Minibinder design against a bacterial DUF4440 domain-containing protein

The target is a bacterial DUF4440 domain-containing protein: MASETADAVLDSGHESVVAELIKRSADSNAALMRGDIDTYRTLIAYTDDFTLMSPFGGTPSHGSEYTPERMEAMGRFFKNGVFRQEVVQSYASADMVVLALIEYQNVEVGELPTQEWPLRVTLVYCREGAKWRLAHRHADPLVGGISLEQAAALARGER

The starting minibinder is: GLTYDQLVSLARRFVENLDLDAVTDEDQETFERLVREARRALREESEDPEHVERIEERMEELVEEFFRPIGNGDNEAVRRRALARLDQLLVQF

The predicted pose of the binder on its target:
Amino acid sequence: MASETADAVLDSGHESVVAELIKRSADSNAALMRGDIDTYRTLIAYTDDFTLMSPFGGTPSHGSEYTPERMEAMGRFFKNGVFRQEVVQSYASADMVVLALIEYQNVEVGELPTQEWPLRVTLVYCREGAKWRLAHRHADPLVGGISLEQAAALARGER
Amino acid sequence: GLTYDQLVSLARRFVENLDLDAVTDEDQETFERLVREARRALREESEDPEHVERIEERMEELVEEFFRPIGNGDNEAVRRRALARLDQLLVQF
Repeated sequence: MASETADAVLDSGHESVVAELIKRSADSNAALMRGDIDTYRTLIAYTDDFTLMSPFGGTPSHGSEYTPERMEAMGRFFKNGVFRQEVVQSYASADMVVLALIEYQNVEVGELPTQEWPLRVTLVYCREGAKWRLAHRHADPLVGGISLEQAAALARGER
Repeated sequence: GLTYDQLVSLARRFVENLDLDAVTDEDQETFERLVREARRALREESEDPEHVERIEERMEELVEEFFRPIGNGDNEAVRRRALARLDQLLVQF
């Protein structure tokens, strides 16, 4: 009796948290794509050991690299964007939620004119007490795919 | 000393406030010094030489393409382009 009730509560709690994190990830990225850095900073919370594997490649970024100056620049770097996401799959436990997503944004990035930027994305959220924080984001621009030959050239460092 | 992010942010503020109709040699020297200091800070802070090389190439484009077109057309477009390049240097994408 108590075991079945506890299991039902835990199962229901995972679904509620997953829905909340799906909404939070969409809302925070939508804010960033329109350049609303204040709303973005309100919604986004990193773990102390947060890492980012950005869609531009290179070595992973760490949370300490996101200074106030860099955050403000991010708010100017993305302009006039609209955002939606598709959830491919979610995975949840009591203390970890992973979202596998396709992000769709139509946005001005830097000096580039408005264009589509579809990204394949993995987000890892970890529970820290009563709060859920983003521990990891991995993104790439390969939604349309590339050939074996193109992938091999990238692996060799060819651009 | 100041960090890369602080130095690029100072360079950005310098460009925002610069009177493009009255640029002096001192103004150009000041901007070029801020970029040189940012380059030094980048090299001290980063352990990824390919990343440093990519950022340094953007710094070279910024300096070359900012002062050359001033007075030859739309100075506000020149300012906007320079500010966008400085933002790219800050985000480091």

None of these binders has been made or assayed; all structures and outcomes are computed predictions.

With isoleucine in place of Val91 and methionine in place of Gln92, both in its C-terminal tail, the binder is predicted to bind far less tightly. Ile91 meets the same target residues as valine (Ala73, Met74, Phe77), while Met92 gives up a faint touch on target Arg70. These small differences do not explain the loss. The starting design remains the current lead.

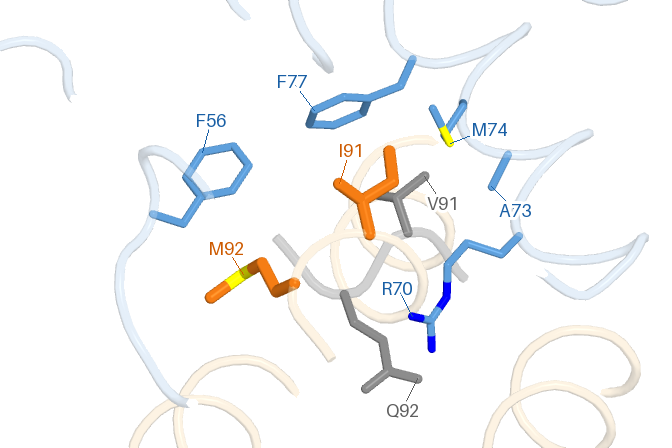
Isoleucine for Val91 and methionine for Gln92 near target Arg70, Met74 and Phe77, with old side chains gray, new ones orange and target residues blue. Dashes in these pictures mark polar contacts in a single prediction; the discussion ignores those that don't recur across predictions.

Tyrosine in place of Leu90, in helix 4, and valine in place of the terminal Phe93 sharply reduce predicted binding. Leu90 rests on target Ala73, and Phe93 on target Phe56, Phe77 and Phe78. The mutant cannot be placed reliably, though valine may be too small for that aromatic cluster.

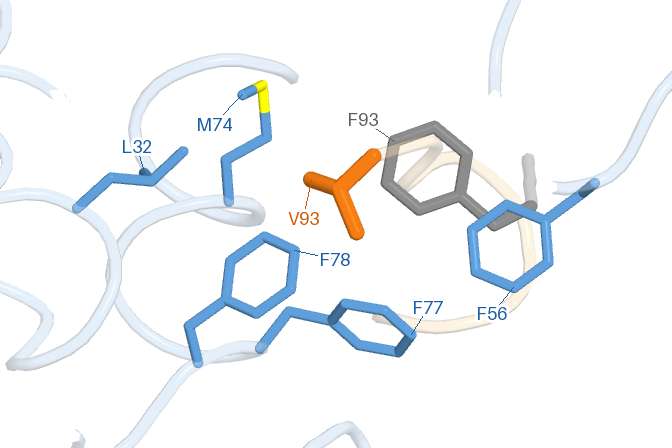
Valine for Phe93, overlaid on the earlier pose, near target Phe56, Phe77 and Phe78.

Modelled affinity with glutamine in place of Asp5 and methionine in place of both Val91 and Phe93 turns out much lower. In helix 1, Gln5 keeps a hydrogen bond to target Thr67 but loses the salt bridge to target Arg70. Met91 keeps valine's partners, while Met93 misses target Phe78. Either loss could contribute.

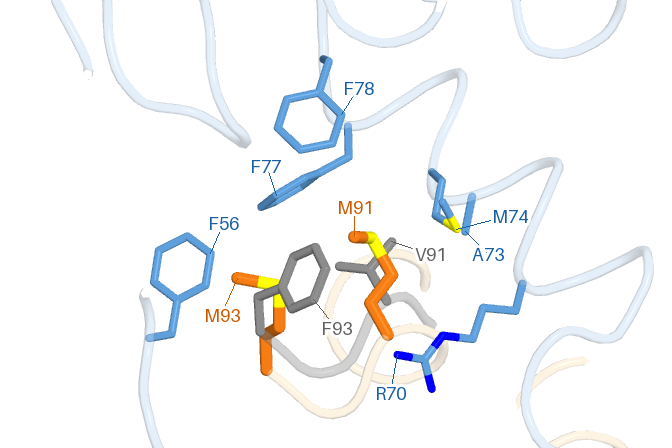
Methionine for Val91 and Phe93 near target Phe56, Met74, Phe77 and Phe78.

Introduced into the current lead, alanine in place of Glu50 and tryptophan in place of Phe93 produce a predicted gain in binding. Trp93 leaves target Phe77, keeps Phe56 and Phe78, and reaches Met33, Pro55, Trp117 and Leu119. In helix 3, Ala50 grazes target Thr59, where glutamate had no lasting contact. The larger ring probably fills a hydrophobic pocket better, although neither edit is tested alone. Both are carried forward.

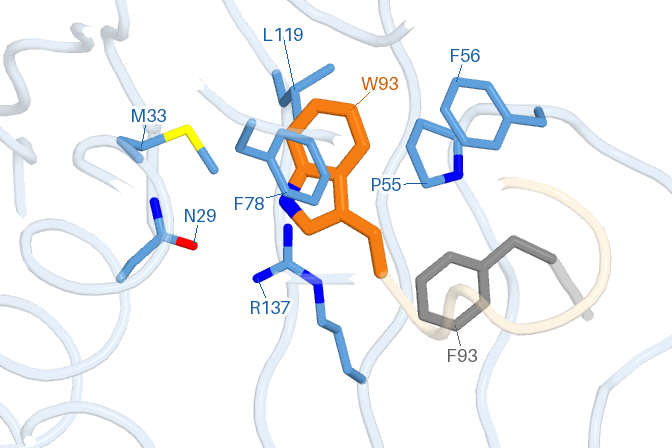
Tryptophan for Phe93 near target Met33, Pro55, Phe56, Phe78 and Leu119, with the old binder overlaid on the new pose.

A mutant with histidine in place of Ser9, phenylalanine in place of Asp87 and tyrosine in place of Trp93 is expected to be far looser than the current lead. It has no dependable pose. The edits disturb helix 1's contact with target Glu69, remove the helix 4 charge that pairs with target Arg76, and shrink the pocket-filling ring, so blame cannot be assigned.

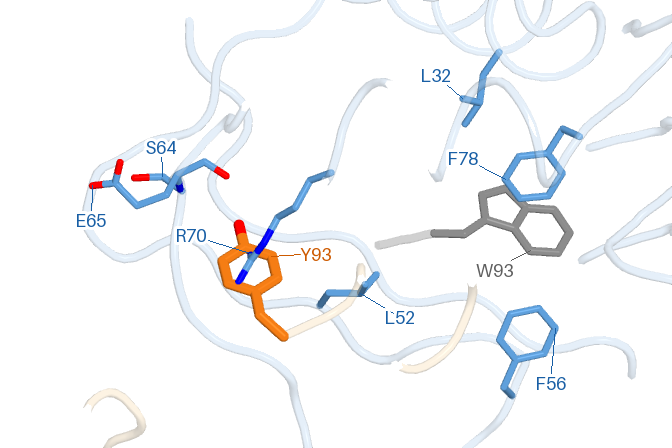
Tyrosine for Trp93, overlaid on the earlier pose, near target Leu32, Phe56 and Phe78.

With arginine in place of Ala50, glycine in place of Ala84 and asparagine in place of Asp87, the binder is predicted to hold much less tightly. Arg50 settles against target Thr59, but Gly84 only brushes target Gly110 and Glu111, where alanine sat snugly. Asn87 trades the salt bridge with target Arg76 for a hydrogen bond. The lost charge may matter, as may glycine's tendency to loosen a helix.

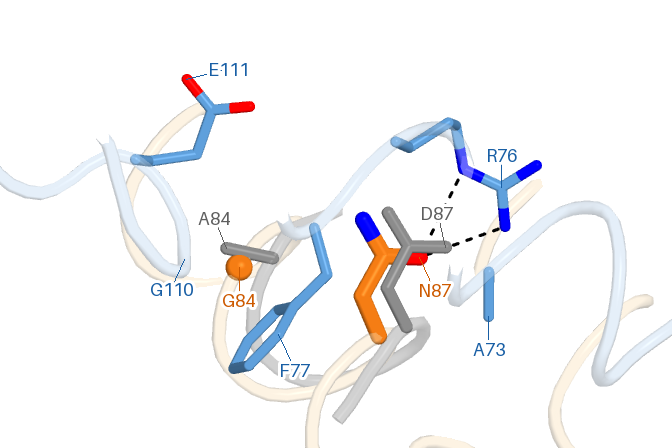
Asparagine for Asp87 and glycine for Ala84 near target Arg76, Gly110 and Glu111.

Tryptophan in place of Arg12, in helix 1, and phenylalanine in place of Gln88, in helix 4, improve predicted binding. Trp12 still lies against target Arg76, but no longer brings a like charge to it. Phe88 keeps target Phe77 and adds Phe56. Salt bridges also appear from binder Arg13 to target Glu72 and from binder Arg80 to target Glu111. Relieved repulsion and aromatic packing plausibly both help, and both edits are kept.

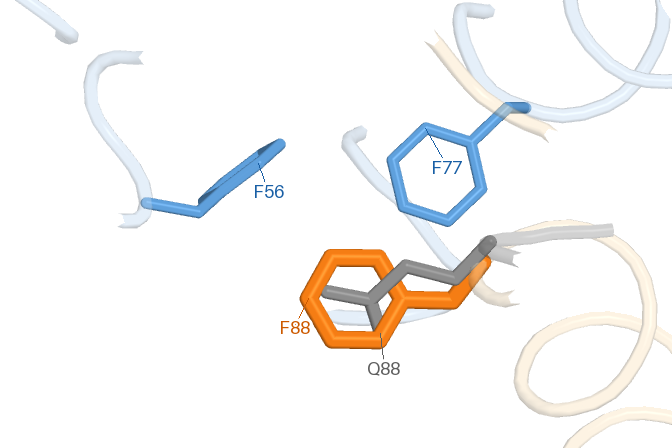
Phenylalanine for Gln88 beside target Phe56 and Phe77.

Computed affinity with leucine in place of Val91 and lysine in place of Trp93 comes out far lower. The binder shifts, and Leu91 loses target Ala73 and Phe78. Lys93 abandons tryptophan's pocket and ends up near the positive target Arg70, suggesting that a charged side chain is a poor match for that greasy site.

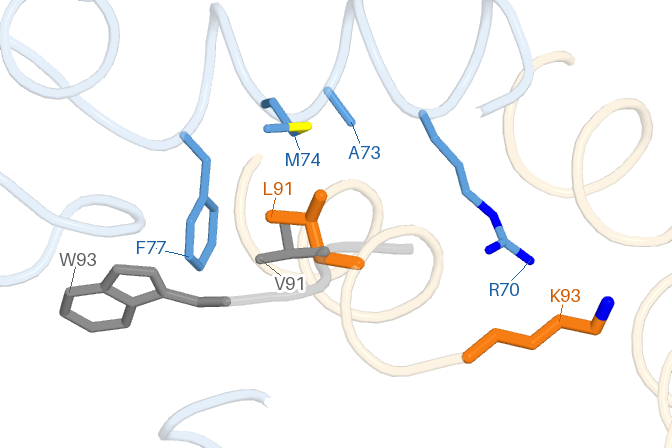
Lysine for Trp93 and leucine for Val91 near target Arg70, Met74 and Phe77, with the old binder overlaid on the new pose.

Glutamate in place of Arg54, lysine in place of Ile55 and arginine in place of Gln92 produce a gain in modelled binding. In helix 3, Glu54 keeps arginine's contact with target Gly58 and adds hydrogen bonds to the side chain and backbone of target Thr59. Position 55 has no stable target contact before or after. Arg92 stays on target Leu52 and Arg70, despite the like charge, and bonds to the backbone of target Gly63. Binder His51 and Trp93 gain hydrogen bonds to target Thr59 and Asn29, respectively. A better grip on the target's loop may explain the result. All three edits join the current lead.

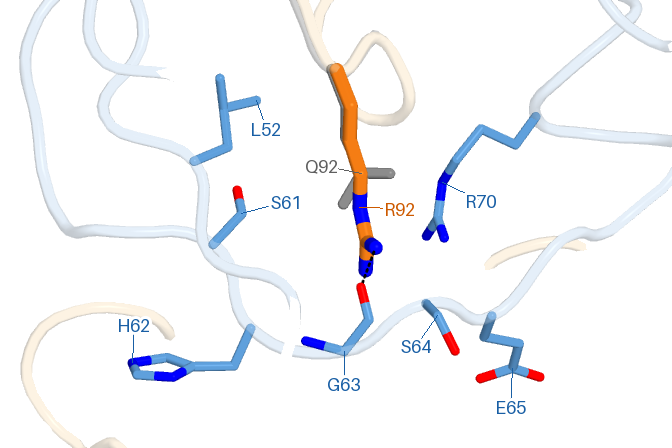
Arginine for Gln92 near target Leu52, Gly63 and Arg70.

Glutamine in place of Asp5 and isoleucine in place of Phe88 are expected to leave the binder far looser. Gln5 adds a hydrogen bond to the backbone of target Glu65 but forfeits the salt bridge to target Arg70. Ile88 loses target Phe56, and binder Glu54 loses its bonds to target Thr59. Both Gln5 mutants fare badly, hinting that the charge matters.

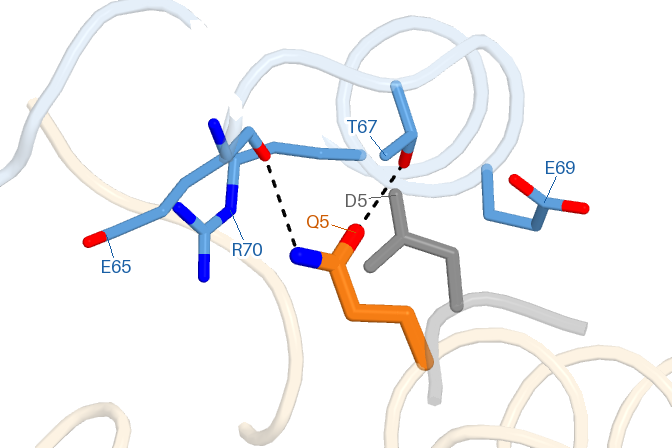
Glutamine for Asp5 near target Glu65, Thr67 and Arg70.

With lysine in place of Glu54 and isoleucine in place of Phe88, the binder is predicted to bind less tightly. Lys54 lets go of target Gly58 and Thr59, and binder Arg80 parts from target Glu111. Here Ile88 retains target Phe56 and Phe77, so the lost loop bonds are a plausible cause, though the missing ring may also count.

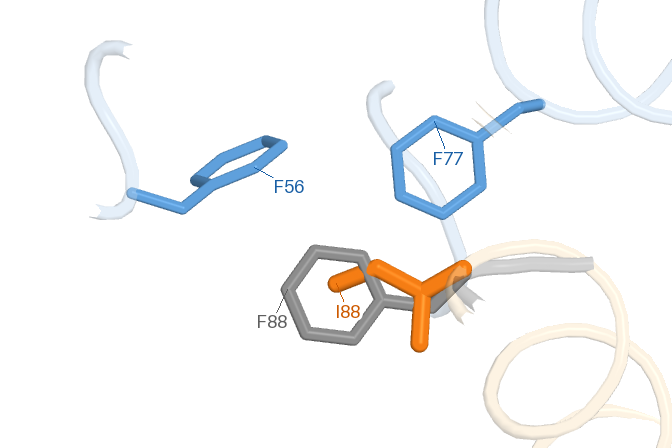
Isoleucine for Phe88 beside target Phe56 and Phe77.

Glutamine in place of Trp12, isoleucine in place of Asp87 and tryptophan in place of Arg92 greatly reduce computed binding. The edits replace the ring and the acid that flank target Arg76, along with the arginine bonded to target Gly63. The mutant's placement is too uncertain to show what the new residues do.

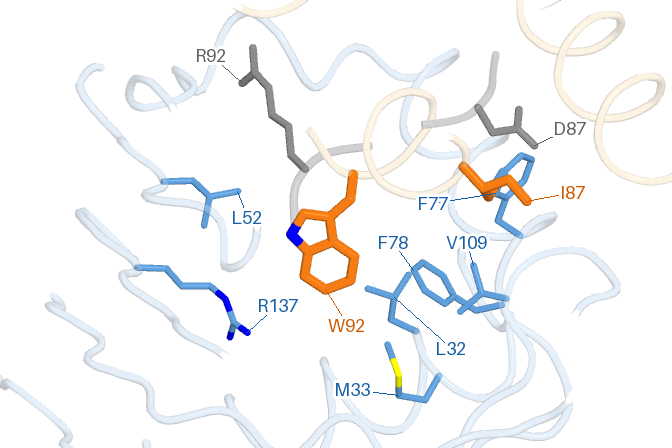
Tryptophan for Arg92 and isoleucine for Asp87, with target Leu52, Phe77 and Phe78.

Predicted affinity with isoleucine in place of Asp87 and lysine in place of Val91 turns out much lower. No trustworthy pose emerges. Isoleucine cannot form the salt bridge to target Arg76, and lysine would presumably sit poorly where valine meets the nonpolar target Met74, Phe77 and Phe78.

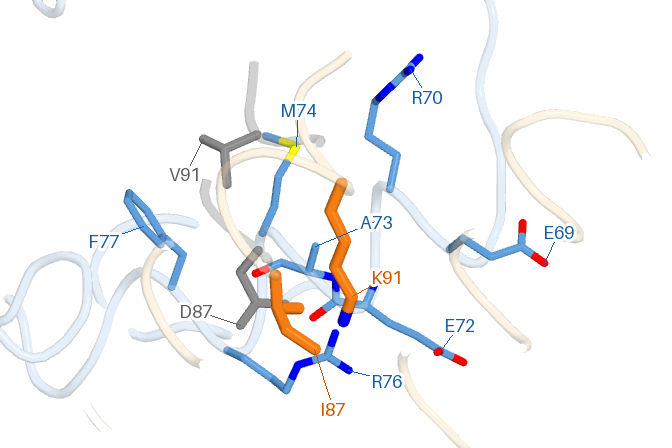
Lysine for Val91 and isoleucine for Asp87, overlaid on the earlier pose, near target Met74, Arg76 and Phe77.

Introduced into the current lead, phenylalanine in place of Trp12 and histidine in place of Leu90 produce a predicted loss in binding. Phe12 still lies on target Arg76. His90 keeps leucine's contacts with target Glu69, Arg70 and Ala73 and adds a hydrogen bond to the Glu69 backbone. Binder Trp93 slips off target Leu32, but the contacts offer no clear explanation.

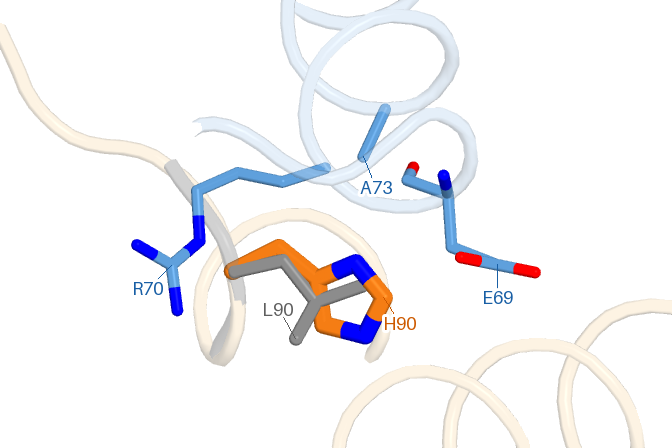
Histidine for Leu90 near target Glu69, Arg70 and Ala73.

A mutant with tryptophan in place of Leu90 and glutamine in place of Arg92 is expected to be looser than the current lead. Trp90 loses target Ala73 and the backbone hydrogen bond to target Arg70, perhaps because it is too bulky. Gln92 exchanges the bond to target Gly63 for one to target Ser61.

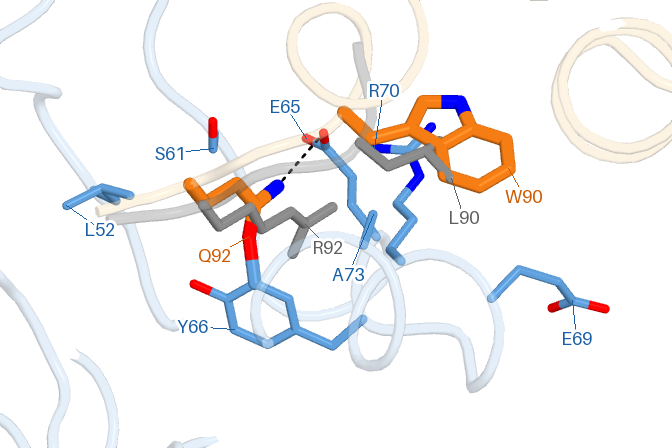
Glutamine for Arg92 and tryptophan for Leu90 near target Leu52, Ser61, Glu69 and Arg70.

With tryptophan in place of Arg80 and methionine in place of Leu90, both in helix 4, the binder is predicted to bind far less tightly. Tryptophan cannot keep arginine's salt bridge to target Glu111, and methionine may fit leucine's site less well. Without a reliable pose, both reasons are tentative.

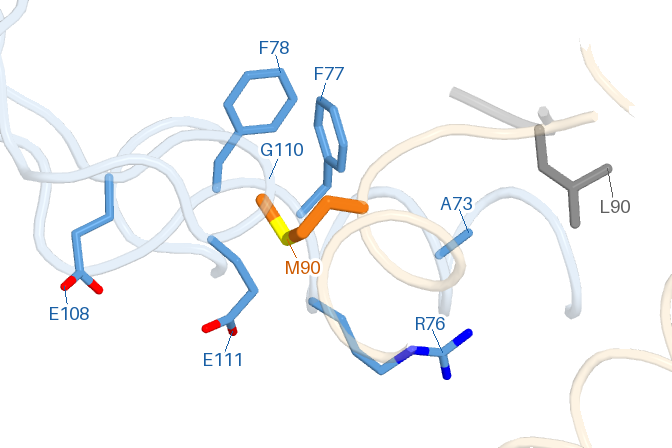
Methionine for Leu90, overlaid on the earlier pose, with target Ala73, Arg76 and Phe77.

The best design carries Trp12, Ala50, Glu54, Lys55, Phe88, Arg92 and Trp93. It is predicted to bind far better than the start, with a confidently modelled interface.

Its sequence is: GLTYDQLVSLAWRFVENLDLDAVTDEDQETFERLVREARRALREESEDPAHVEEKEERMEELVEEFFRPIGNGDNEAVRRRALARLDFLLVRW

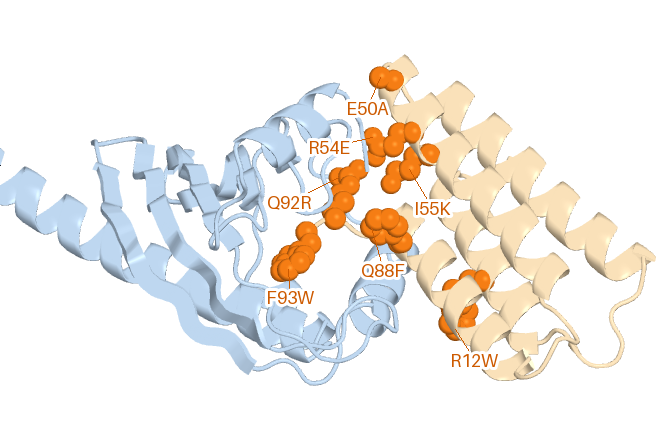
The final complex, with the target pale blue, the binder pale orange and side chains that differ from the start as orange spheres.

The predictions favor a hydrophobic core built from the binder's fourth helix and tail. It has tryptophan at 93 in the pocket lined by target Leu32, Met33, Pro55, Phe56, Phe78 and Leu119, phenylalanine at 88 against target Phe56 and Phe77, and leucine at 90 and valine at 91 along the target's helix. Around this core, they favor aspartates at 5 and 87 for target Arg70 and Arg76, and a large uncharged ring at 12. Binder Arg80 and Ala84 suit the area around target Glu111, while binder Glu54 and Arg92 supply hydrogen bonds to target Thr59 and Gly63.

The predictions disfavor a smaller side chain at 93, lysine at 54, 91 or 93, larger residues at 90 or 91, and loss of either aspartate. Every mutant combines edits, so each preference at a single position remains an inference.